# Nanobody variants against a bacterial polymer-forming cytoskeletal protein

The starting design was a nanobody (VHH) that sat against the strands of a bacterial polymer-forming cytoskeletal protein, using its N-terminus, CDR1 and CDR3. All structures and binding effects described here were predicted by computation, and none was measured.

Target sequence: MSMSPEEKKPVTETSLTKALSRLGQNLIIDGTISGSDDLELAGNFSGKIDLPLHDLSIQKTARVKAEIKAKNVFIHGELDGKLQAERVVIGETGRFSGELIASKVSIQNGARFKGQIKISKDYQP

Starting nanobody: QVQLQESGGGLVQAGGSLRLSCTTSGFTAHILAMSWFRQAPGEEREFVGAINRKGGSTYYADSVKGRFTISRDNAKNTFYLQMNSLKTEDTAVYYCAAEYMESDNLDDPDEYAYWGQGTQVTVSS

Residues are numbered sequentially along each chain, not by an antibody scheme. Binder Q1 hydrogen-bonded to target D38, D55 and the backbone of L53. In CDR1, F27 lay against target L20, D38, E40, D55, L56, S57 and F74, while binder H30 hydrogen-bonded to target S57 and touched F74 and H76.

In CDR3, E99 formed a salt bridge with target R87, and Y100 rested on target N72 and F74. Binder M101 reached target R87, V89, K104 and V105, and binder Y114 hydrogen-bonded to target N72. Each variant was made from, and compared with, the best design so far, called the current lead.

## The CDR3 aromatics beside target N72 and F74

Y100->N with M101->Q was expected to hurt binding severely. The variant could not be placed reliably on the target, so its contacts were unknown. Replacing both the ring beside target F74 and the methionine beside target V89 and V105 with polar amides probably removed too much nonpolar surface. The starting design remained the current lead.

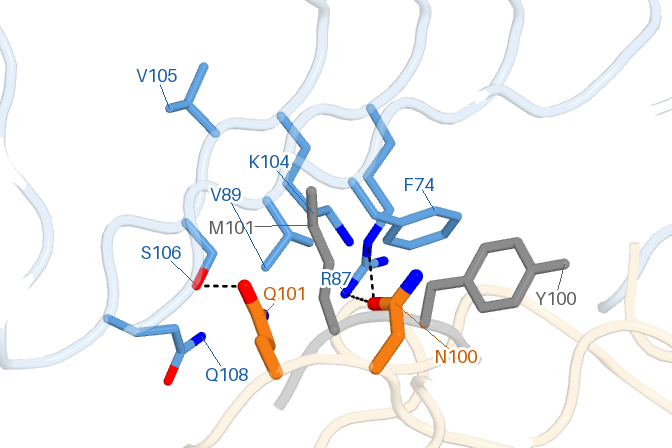
Binder Y100->N and M101->Q near target F74, R87, V89 and V105, with old side chains in gray, new ones in orange and target residues in blue. Each close-up shows one of several predicted models, with close polar atoms joined by dashes; the discussion ignores those that don't recur across predictions.

R53->V with Y100->F was expected to help, and this variant became the current lead. Binder position 53, in CDR2, had no consistent target contact before or after. F100 kept the tyrosine's contacts with target N72 and F74, suggesting that the hydroxyl was dispensable. The nanobody also shifted, bringing its A113 against target R87. Neither mutation could be credited separately.

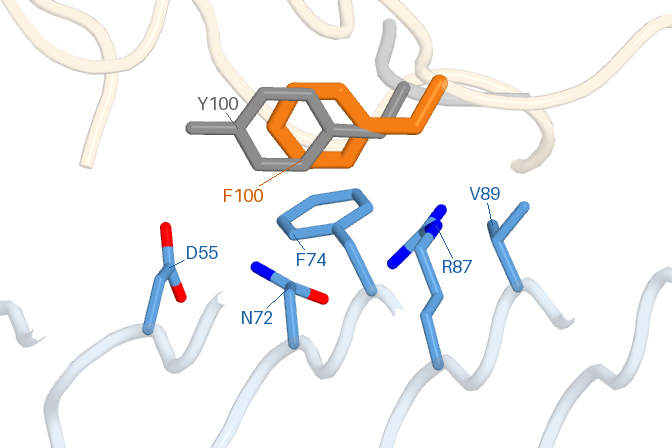
Binder Y100->F with target D55, N72, F74, R87 and V89.

For F100->N and Y114->F, the prediction was a large loss, and neither was kept. In the current lead, F100 covered target N72 and F74, and Y114 hydrogen-bonded to target D55 and N72. No dependable arrangement emerged for the variant. The missing ring at 100, the missing hydroxyl at 114, or both could have been responsible.

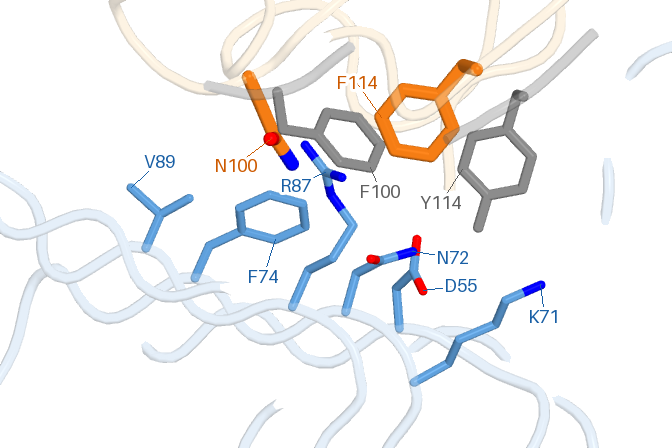
Binder F100->N and Y114->F beside target D55, K71, N72 and F74.

## The F27 patch and the flanks of CDR3

Combining F27->K with A113->D was expected to hurt badly, so the current lead stood. Binder F27 had spread across the patch containing target L20, L56 and F74, while binder A113 touched target R87. Both new charges might seem suitable, with target D38, E40 and D55 near the lysine and R87 near the aspartate, yet the modelled complex was uncertain. A flexible, charged lysine was plausibly a poor substitute for a broad, flat ring.

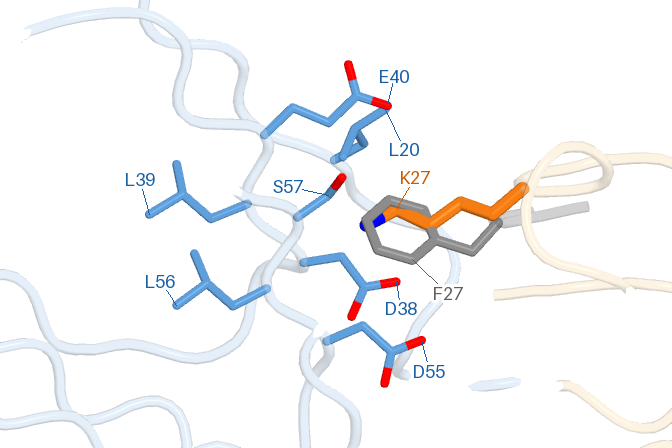
Binder F27->K among target L20, D38, E40, D55, L56 and S57.

The variant carrying F100->G and E111->H was predicted to bind far more weakly and was set aside. Its position on the target was unresolved. Glycine left no side chain to cover target N72 and F74 and may have loosened the loop. Binder E111 had made a backbone hydrogen bond with target R87 and a salt bridge with target K104, a charge pairing that histidine could not reproduce.

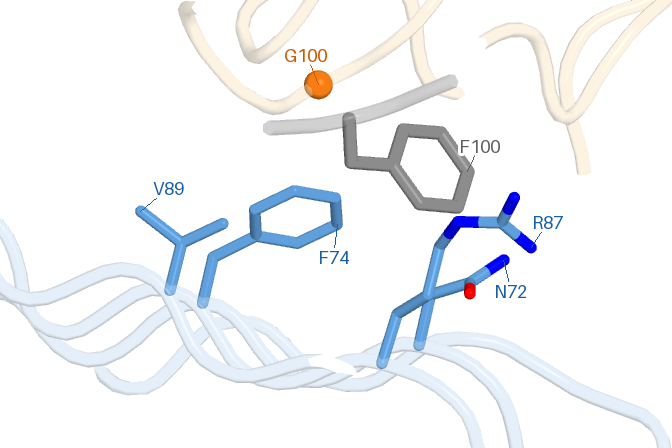
Binder F100->G with target N72, F74, R87 and V89.

## Around target R87 and the neighbouring H30 contact in CDR1

E99->S together with M101->L was expected to hurt greatly and was not carried forward. In the current lead, E99 paired with target R87, and M101 lay along target R87, V89 and K104 to S106. The new contacts could not be established. Serine removed the negative charge, and leucine, although hydrophobic, may have fitted less well than the unbranched methionine.

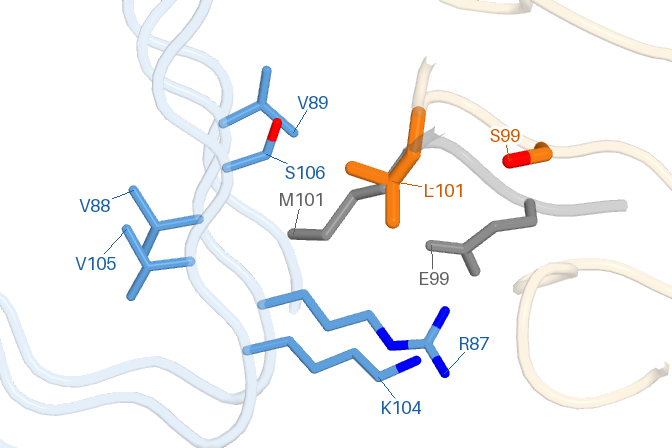
Binder E99->S and M101->L beside target R87, V89, K104, V105 and S106.

Pairing E99->T with A113->D was expected to hurt, leaving the current lead unchanged. Binder T99 no longer held target R87, but D113 formed a salt bridge with that arginine in its place. The nanobody moved, and its F100 gained contacts with target R87 and V89. The replacement bridge may have cushioned the loss, but the acid did not appear freely transferable from 99 to 113.

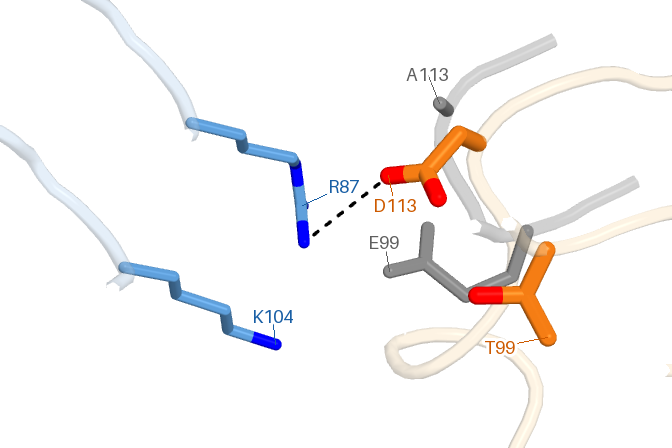
Binder E99->T and A113->D with target R87 and K104.

With H30->N and E99->Q, predicted binding fell sharply, and both were dropped. Binder H30 had hydrogen-bonded to target S57 and leaned on F74 and H76, while binder E99 paired with target R87. The variant had no trustworthy placement. Glutamine kept roughly the shape of glutamate without its charge, which suggested a role for the salt bridge, although losing the histidine ring could also have mattered.

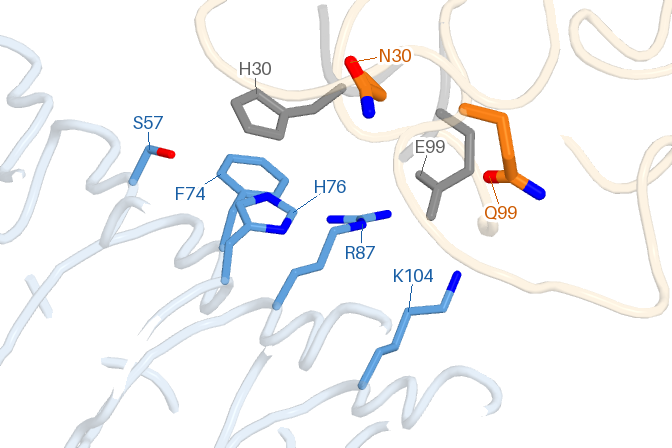
Binder H30->N and E99->Q, laid onto the earlier design's pose, with target S57, F74, H76, R87 and K104.

E99->V plus M101->Y was expected to do substantial harm, and the current lead was retained. No clear binding geometry was found. Valine could not supply the charge that had paired with target R87, and a rigid tyrosine may have been too bulky for the methionine's place beside target V89 and V105.

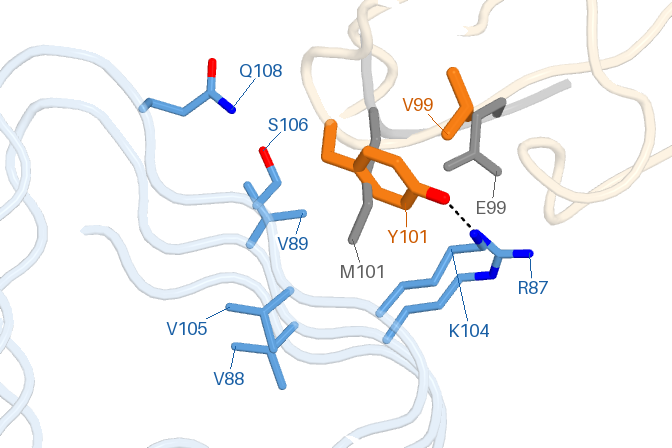
Binder E99->V and M101->Y near target R87, V89, K104 and V105.

## Loop edges and the target strand from K104 to S106

T28->S with D110->S was expected to help, and both entered the current lead. Binder position 28, in CDR1, made no lasting target contact with either side chain. In CDR3, D110 had only grazed target R87 and K104, and S110 just brushed K104. These marginal contacts did not explain the gain.

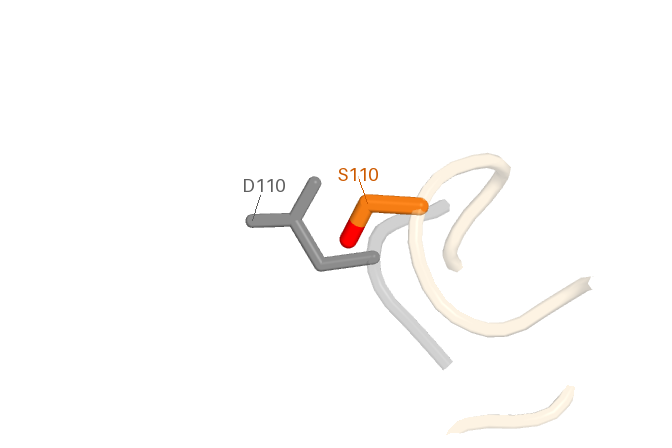
Binder D110->S, with no target residue close enough to be drawn.

Introducing E99->S and M101->F was expected to hurt severely, and the variant was discarded. Binder S99 lost hold of target R87. F101 still touched target R87 and K104 but lacked the methionine's contacts with V89, V105 and S106, suggesting that the ring fitted this surface poorly.

Elsewhere, binder Q1 lost its hydrogen bond to target L53, E111 its salt bridge with target K104, and A113 its contact with target R87. A new contact between binder F27 and target L39 evidently did not compensate.

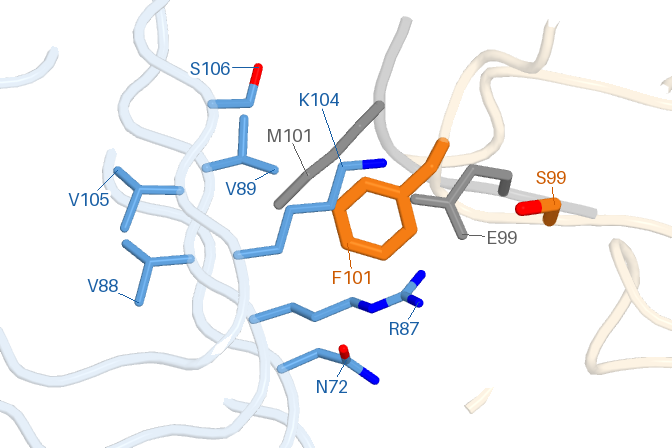
Binder E99->S and M101->F with target N72, R87, V89, K104, V105 and S106.

E99->T alongside M101->F brought a large predicted loss, so the current lead stayed. This complex was too uncertain for contacts to be read. Like serine, threonine offered target R87 no countercharge, and the phenylalanine may again have failed to follow the methionine's path along target V105 and S106.

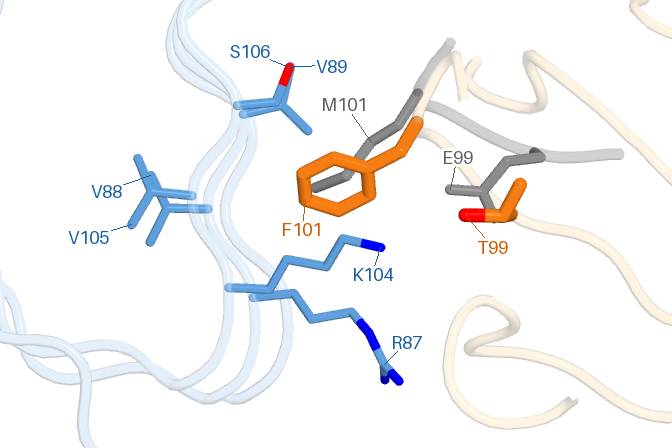
Binder E99->T and M101->F beside target R87, V89, K104, V105 and S106.

The combination of H30->M and M101->V was expected to hurt greatly and was not adopted. Binder M30 kept the histidine's contacts with target F74 and H76 and added V89. The shorter V101 held target K104 and V105 but no longer reached R87, V89 or S106.

The nanobody settled differently, with its E99 gaining a salt bridge to target K104 and its Q117 meeting target L16. Meanwhile binder Q1 lost hydrogen bonds to target L53 and D55, and binder F27 lost target L20. The new contacts seemed a poor trade for the old.

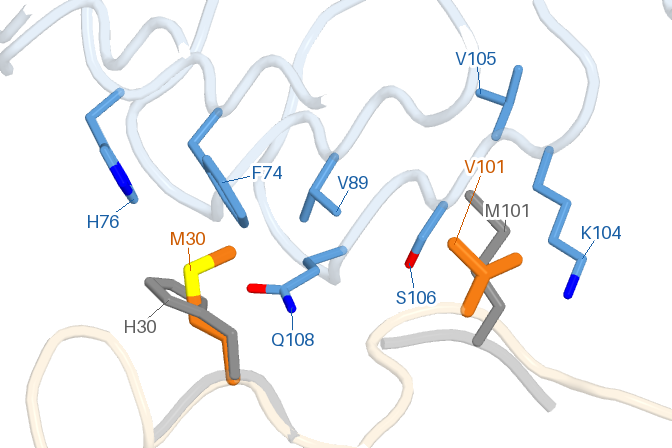
Binder H30->M and M101->V, with the old binder laid onto the new pose, near target F74, H76, V89, K104 and V105.

## CDR1 and CDR3 together

A33->I and P109->E were together expected to help, and this variant became the current lead. Neither binder position, 33 in CDR1 or 109 in CDR3, engaged the target consistently before or after, and binder M101 lost its contact with target V89. The contacts therefore gave no reason for the improvement, though an effect on loop shape was possible.

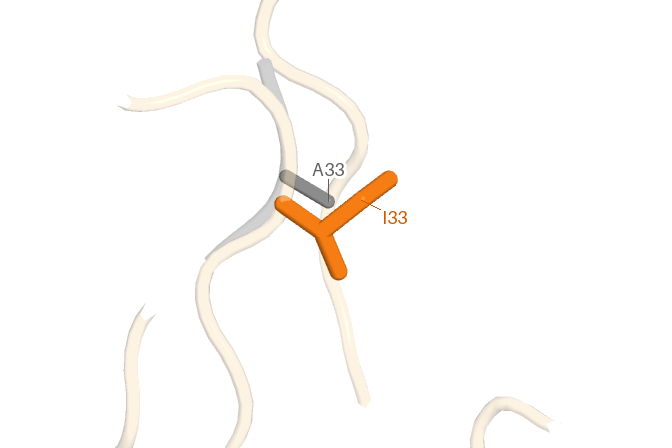
Binder A33->I, with no target residue near enough to be shown.

F27->Y with M101->Q was expected to hurt badly, and neither was retained. Binder F27 had covered the patch around target L20, L56 and F74, and M101 had lain against target R87 and K104 to S106. The variant could not be positioned with any certainty. Both mutations added polarity with little change in size, so the hydroxyl may have crowded the first patch, or the amide may have been costly to bury in the second.

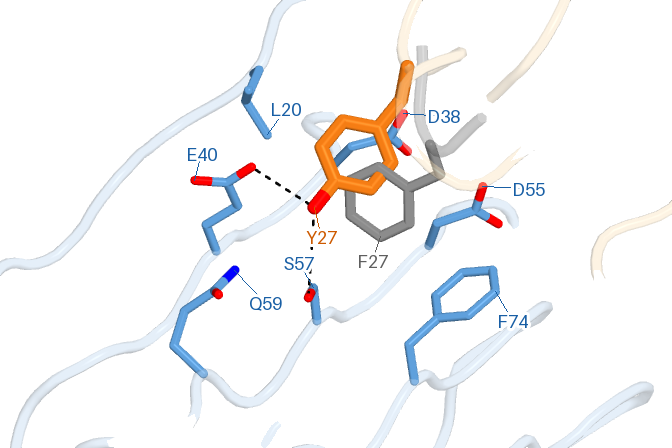
Binder F27->Y among target L20, D38, E40, D55, S57 and F74.

## The whole interface

The best design carried T28->S, A33->I, R53->V, Y100->F, P109->E and D110->S. It was predicted to bind far better than the starting design, and its interface was modelled with confidence.

Final nanobody: QVQLQESGGGLVQAGGSLRLSCTTSGFSAHILIMSWFRQAPGEEREFVGAINVKGGSTYYADSVKGRFTISRDNAKNTFYLQMNSLKTEDTAVYYCAAEFMESDNLDDESEYAYWGQGTQVTVSS

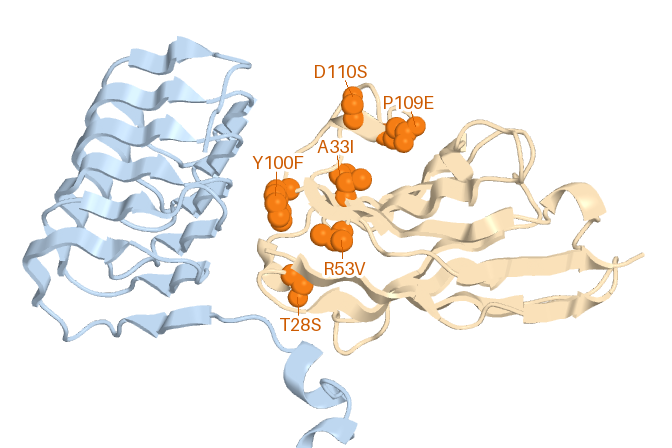
The final complex, with the target in pale blue, the binder in pale orange and side chains that differ from the start as orange spheres.

Because mutations came in pairs, the preferences at individual positions were inferences. The predictions favored phenylalanine at binder 27 for the patch around target L20, L56 and F74, and an aromatic ring at binder 100 against target N72 and F74. They also favored glutamate at binder 99 to pair with target R87, and a long, flexible methionine at binder 101 along target K104 to S106.

Around this core, binder H30 touched target F74, binder E111 paired with target K104, and binder A113 met target R87. Binder Y114 hydrogen-bonded to target D55 and N72. At the binder's N-terminus, Q1 held target D38, L53 and D55, and Q3 rested on target K18.

The predictions disfavored variants that removed the acid at 99, took away the ring at 100, put lysine or tyrosine at 27, or placed a branched, aromatic or polar residue at 101. They favored preserving that core chemistry while varying loop positions with little or no target contact.